The binder covers a largely helical surface of DNA-directed RNA polymerase subunit Rpo11 from a Thermoplasmatota archaeon, where hydrophobic side chains lie among charged ones.

Target sequence: MESNVLTNTSKQLELEVIDEDETLLNPLIQVLLTYDDVDYASVITKHPSAPSRILYLRLISGAKAKPTDLLKKAVKQVKKETETFKKELEKAFK

The starting minibinder has 90 residues in four helices: GEEEEEEEEREALRVFLIVLNLYWEMFLRLLSGEDDEETREKFRRAKSELKRIPENIDIDEIFELMRKRMGKRWDRRIDLLRRIVEKFVQ

Predicted complex (target, then binder):
Amino acid sequence: MESNVLTNTSKQLELEVIDEDETLLNPLIQVLLTYDDVDYASVITKHPSAPSRILYLRLISGAKAKPTDLLKKAVKQVKKETETFKKELEKAFK
Amino acid sequence: GEEEEEEEEREALRVFLIVLNLYWEMFLRLLSGEDDEETREKFRRAKSELKRIPENIDIDEIFELMRKRMGKRWDRRIDLLRRIVEKFVQ
């Protein structure tokens, strides 16, 4: 897994993620869309044969957070939800 | 026997969850500028263990049992886990 920052402004982030499809990015998009500061978030495919996907994130004009900080927060939240899921799964299969 | 098959299923689930957790950890480290080779190596080892799951283990049946035992509130997470496993088992 590698990434390239294509755009990183105070209100917009475009992050290219190499050798990934939307599988990893979709849960992040869903979490990001729950944040008050987020105007729009999506996974973009520039070309059907491209080996990458683009995470697009745009904040509202009054947002005080940085896009990269919100993305890190979303990843941490998805990890925490995964730990809760893991614990429930272990109980269900013990 | 039945006990051995149940243990193999639990081991497969454990490997699935390790792979998923390391995948998220690698992504978080990448975003933080803290990417490290140790985490990437742990992921590669966990990924190779997925390929060693015995062929007699039916992944479809495991995921169906998971849905039944976990309830519908976890369906989205189960879908995510299945897609990650399918990506790296193949």
């Amino acid at each position: 897994m590698e990434s390239n920052v294509l755009t990183n402004t105070s209100k917009q982030l475009e992050l290219e993620v190499i050798d990934e499809d939307e599988t990893l990015l979709n849960p992040l998009i869903q979490v990001l869309l729950t944040y008050d500061d987020v105007d729009y978030a999506s996974v973009i495919t520039k070309h059907p044969s491209a080996p990458s996907r683009i995470l697009y994130l745009r904040l509202i004009s009054g947002a005080k957070a940085k896009p990269t900080d919100l993305l890190k927060k979303a990843v941490k939240q998805v990890k925490k939800e995964t730990e809760t899921f893991k614990k429930e799964l272990e109980k269900a299969f013990k | 026997g039945e006990e051995e098959e149940e243990e193999e299923e639990r081991e497969a689930l454990r490997v699935f969850l390790i792979v998923l957790n390391l995948y998220w950890e690698m992504f978080l480290r990448l975003l933080s500028g803290e990417d490290d080779e140790e985490t990437r190596e742990k992921f590669r080892r966990a990924k190779s263990e997925l390929k060693r799951i015995p062929e007699n283990i039916d992944i479809d049946e495991i995921f169906e049992l998971m849905r039944k035992r976990m309830g519908k509130r976890w369906d989205r997470r189960i879908d995510l886990l299945r897609r990650i496993v399918e990506k790296f088992v193949q």

All structures and binding changes here come from computation, not measurement. Each design adds mutations to the incumbent, the best binder so far.

For the variant with F to Y at position 43, predicted binding improves greatly. In helix 2, the phenylalanine makes no lasting target contact, whereas tyrosine rests against target M1 and hydrogen-bonds to target E20. The added hydroxyl plausibly anchors this helix, although the binder also shifts on the target. This design becomes the incumbent.

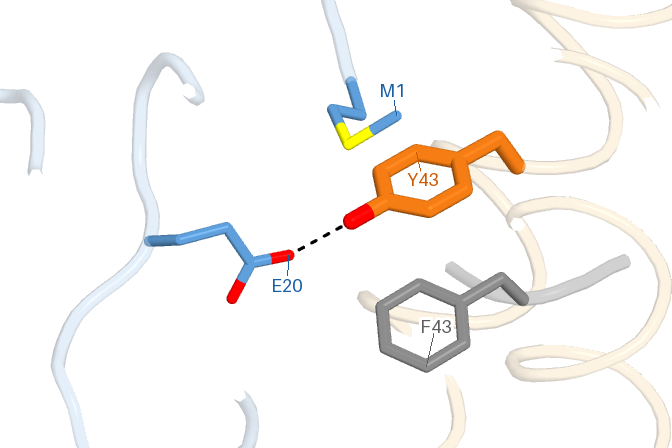
F to Y at position 43 near target M1 and E20, with the old binder overlaid on the new pose (old side chain gray, new orange, target blue). These views use one predicted model apiece and draw its polar contacts as dashes; the discussion ignores those that don't recur across predictions.

With N to L at position 21, E to Q at 25 and F to K at 88 in place, modelled binding falls sharply. The binder moves, and its L21 meets target F85 and K86. Binder Q25 gives up a salt bridge to target K79 for a hydrogen bond to target E83, while binder K88 loses the phenylalanine's contact with target L24. Either loss could matter, and the mutations are discarded.

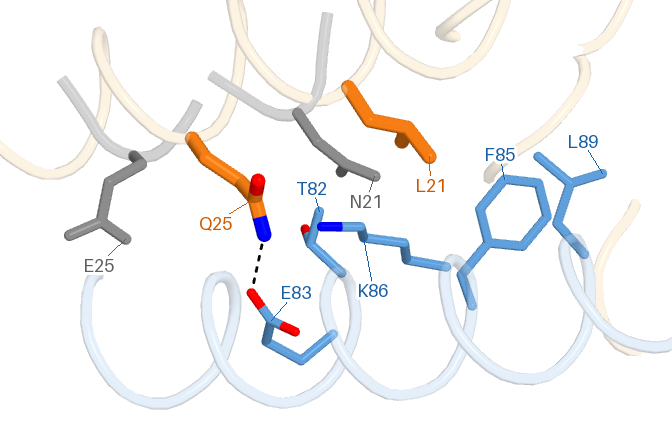
N to L at 21 and E to Q at 25, overlaid on the new pose, near target T82, E83, F85 and K86.

Consider L to M at position 31 with S to G at 32. Relative to the incumbent, predicted affinity is raised. As the binder repositions, its residue 31 leaves target L71 and K72 for target M1, V17, L25 and L28, a hydrophobic cluster that may suit flexible methionine. Binder G32 only grazes the target but could assist the move. Both mutations are kept.

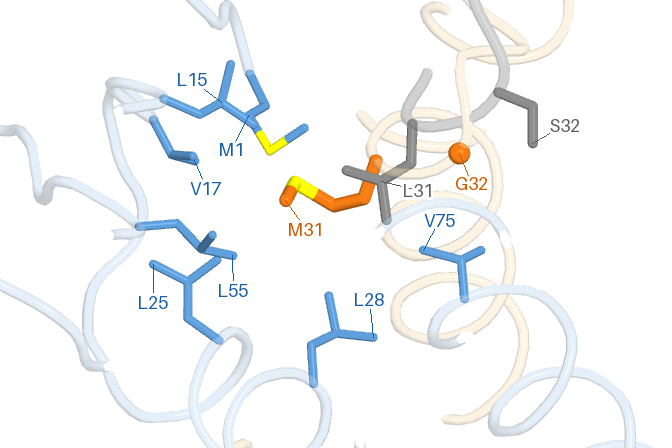
L to M at 31 and S to G at 32, overlaid on the new pose, near target M1, V17, L25, L28 and V75.

Here I to M at position 18, N to L at 21 and E to Q at 25 raise computed binding. Binder M18 reaches target L89 and E90, where isoleucine had no stable contact. Binder L21 settles against target F85, K86 and L89, and binder Q25 exchanges a salt bridge to target K86 for a hydrogen bond to target E83. Fuller hydrophobic coverage probably helps, and all three mutations are kept. The earlier setback involving the latter two may reflect a different pose or companion mutation.

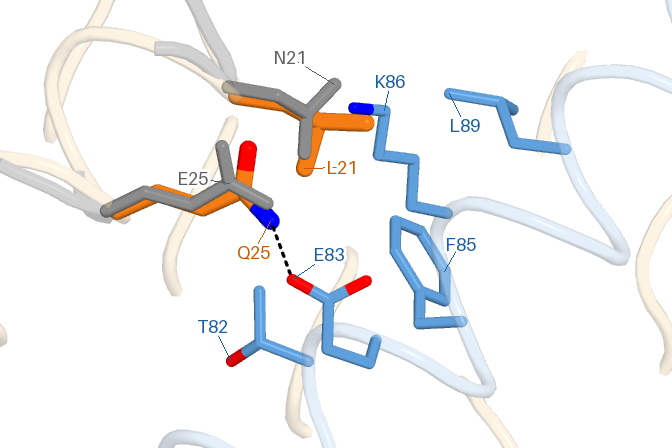
N to L at 21 and E to Q at 25 beside target T82, E83, F85, K86 and L89.

For the variant with L to I at position 30, binding is expected to stay about the same. Both isomers touch target M1, which apparently tolerates either branching pattern. The incumbent stays.

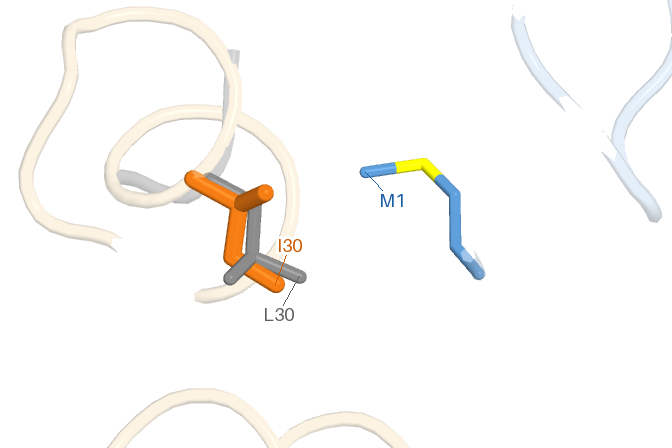
L to I at 30 beside target M1.

With M to L at position 18, L to I at 21 and F to P at 27 in place, predicted binding falls. The first two retain similar contacts, but proline loses the aromatic ring's contacts with target E20 and L25. Lacking a backbone amide hydrogen, it may also distort helix 1, making it the likeliest cause. The design is dropped.

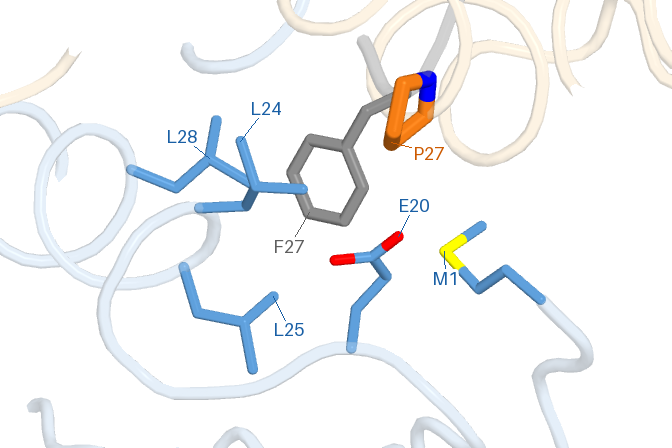
F to P at 27 near target M1, E20, L24 and L25.

Consider W to F at position 24. Modelled affinity is neither clearly raised nor lowered. The smaller ring still lies against target L24, P27, V78 and T82 but cannot hydrogen-bond to that threonine, suggesting that packing matters more than this bond. The incumbent keeps tryptophan.

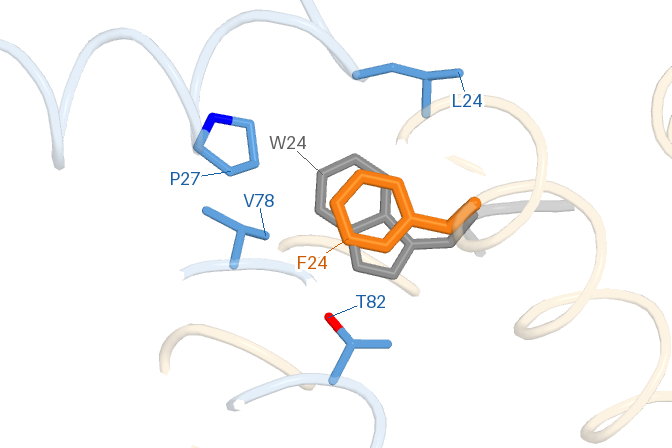
W to F at 24 among target L24, P27, V78 and T82.

Here L to Y at position 30, K to R at 47 and I to Y at 84 greatly lower predicted binding. Binder Y30 adds hydrogen bonds to target S3, binder Y84 bonds to target E20, and binder R47 preserves lysine's links to target D19 and E20. These contacts do not explain the decline. The bulky rings may disturb the fit elsewhere, since binder R14 and W24 lose hydrogen bonds. None of the mutations is kept.

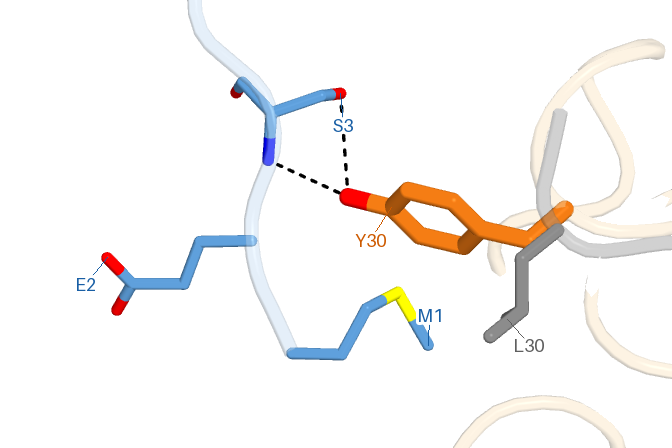
L to Y at 30 beside target M1, E2 and S3.

For the variant with I to L at position 84, computed binding deteriorates. This helix 4 residue retains contact with target L24 and adds target T23, so the cause is not locally evident. Altered branching may unsettle the wider interface, where binder R14 loses packing with target F93 and binder W24 with target P27. Isoleucine stays.

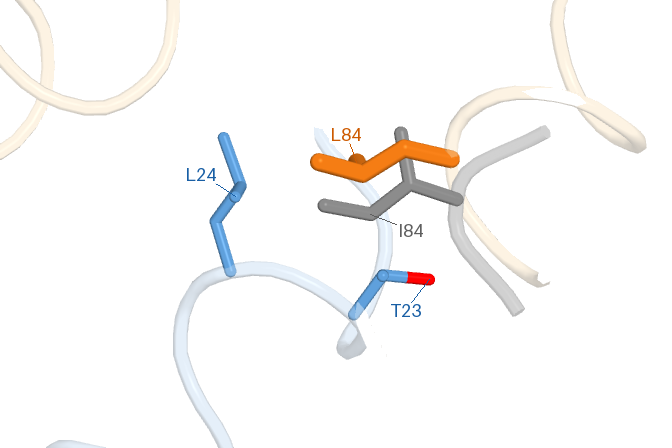
I to L at 84 beside target T23 and L24.

With L to Q at position 28 and E to D at 34 in place, predicted binding stays roughly level. Glutamine maintains leucine's contacts with target V78 and K79 and adds a hydrogen bond to target T82. In the binder's loop, the shorter acid still pairs with target K79. The old roles seem preserved, and the incumbent stands.

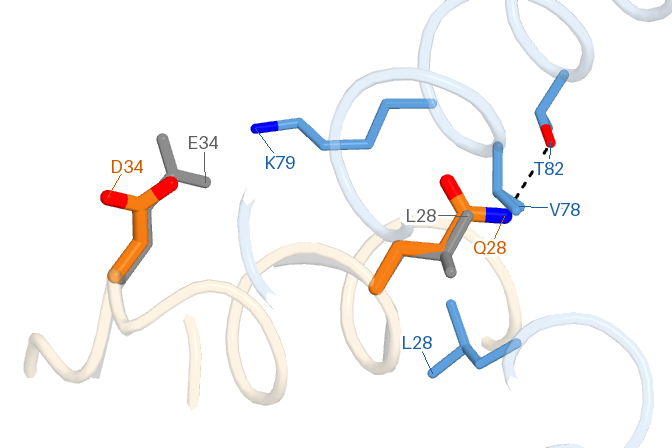
L to Q at 28 and E to D at 34 near target V78, K79 and T82.

Consider M to L at position 18, K to M at 47 and W to G at 74. Expected affinity is much lower. Binder L18 still touches target L89, but neutral binder M47 cannot form the salt bridge to target E20. Glycine removes the ring that covered target E81, T84, F85 and E88, and may loosen helix 4. Both losses probably contribute, and the design is set aside.

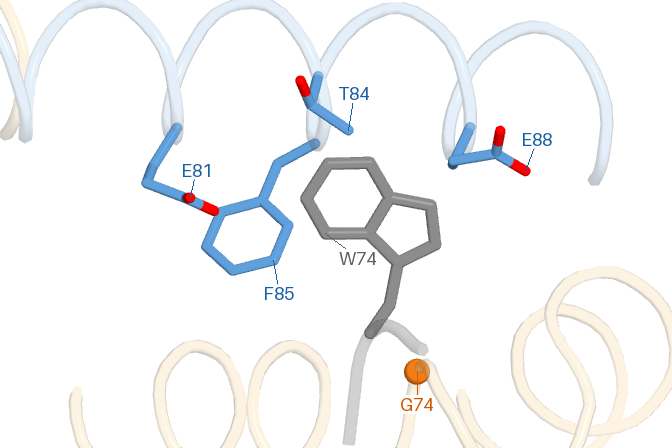
W to G at 74 near target E81, T84, F85 and E88.

Here V to L at position 19 keeps modelled binding about steady. Neither side chain consistently reaches the target, which probably explains the indifference. Valine remains.

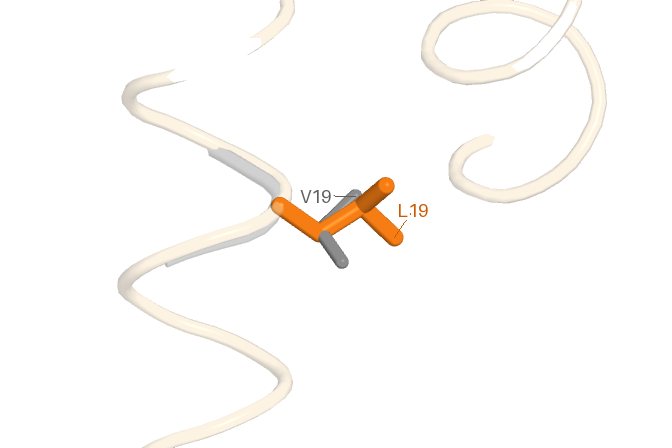
V to L at 19, with no target residue close enough to draw.

For the variant with L to F at position 28, M to H at 66 and R to E at 73, predicted binding deteriorates markedly. Binder F28 gains contacts with target L24 and L28, but binder H66 sets a more polar group against target L89 and F93. The charge reversal removes a salt bridge to target E88 and may repel it. These effects cannot be separated, and the incumbent stays.

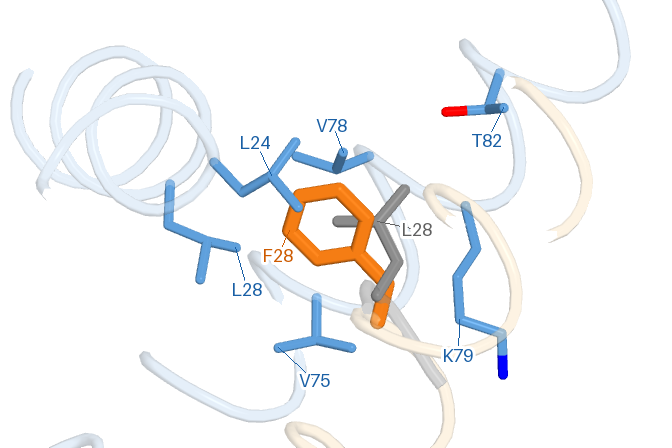
L to F at 28 near target L24, L28, V78 and K79.

With M to L at position 70 and L to H at 80 in place, computed binding stays about level. Binder L70 covers target F85, E88 and L89 as methionine did. Binder H80 remains against target P27 and adds a hydrogen bond to the backbone of target T23, without evident net benefit. Neither mutation is adopted.

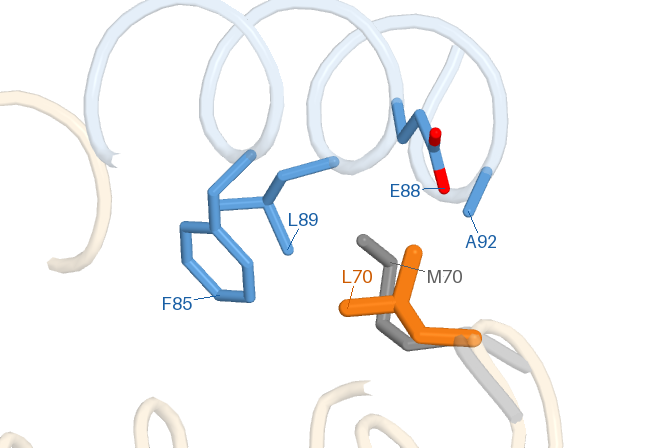
M to L at 70 beside target F85, E88, L89 and A92.

Consider F to M at position 27 with K to N at 87. Predicted affinity is lowered. Methionine loses the ring's contacts with target M1 and L25, while asparagine trades salt bridges to target E20 and D21 for a hydrogen bond to target T23. Reduced packing, lost charge pairing or both may be responsible. The design is discarded.

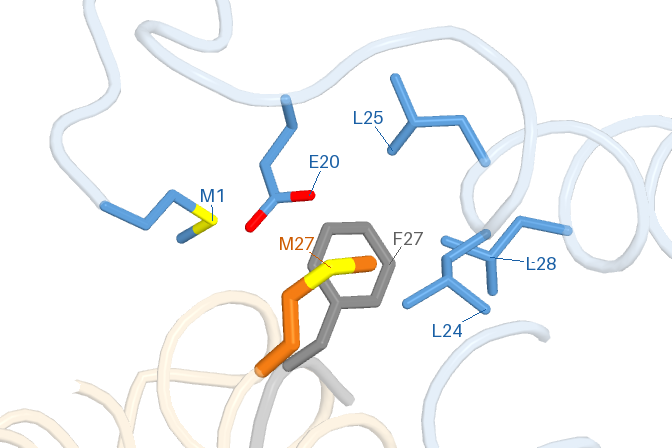
F to M at 27 near target M1, E20, L24 and L25.

Here E to A at position 64, M to L at 70 and K to R at 87 keep predicted binding essentially steady. Binder residue 64 has no regular target contact, and binder L70 again matches methionine's contacts. Arginine retains the salt bridges to target E20 and D21, suggesting that either positive residue serves. The incumbent is unchanged.

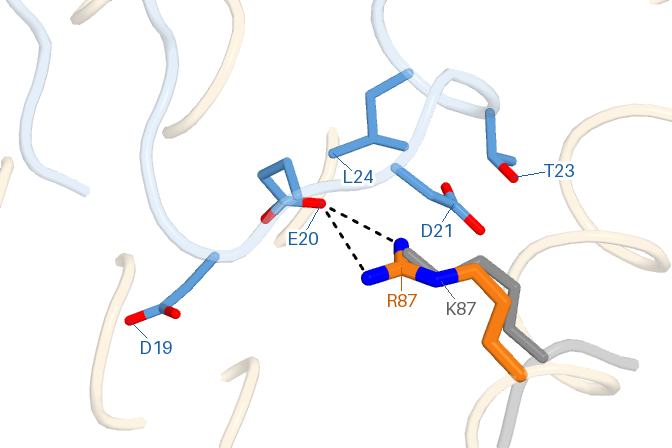
K to R at 87 near target E20, D21 and T23.

The best design overall is the fourth, predicted to bind far better than the start. It carries I to M at position 18, N to L at 21, E to Q at 25, L to M at 31, S to G at 32 and F to Y at 43.

Final sequence: GEEEEEEEEREALRVFLMVLLLYWQMFLRLMGGEDDEETREKYRRAKSELKRIPENIDIDEIFELMRKRMGKRWDRRIDLLRRIVEKFVQ

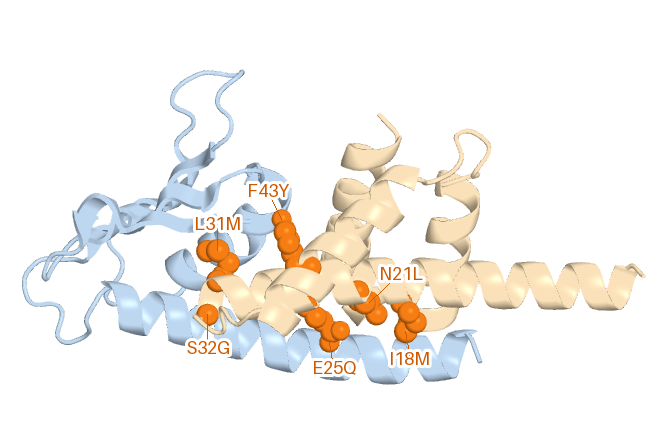
The final complex, with the target pale blue, the binder pale orange and mutated side chains as orange spheres.

The predictions favor hydrophobic coverage of two target regions. Around target F85, L89 and F93, the binder supplies M18, L21, M66, W74 and methionine or leucine at 70. Around target M1, L24, L25 and P27, it supplies F27, M31, I84 and an aromatic ring at 24. The favored polar partners are binder Y43 for target E20, the only gain isolated by a single mutation, and positive residues at binder positions 47, 73 and 87 facing target E20, D21 and E88.

The predictions disfavor leucine at binder position 84. Less certainly, because these mutations come in groups, they discourage proline at 27, glycine at 74, histidine at 66, tyrosines at 30 and 84 together, and removing the positive charges that meet the target's acidic residues.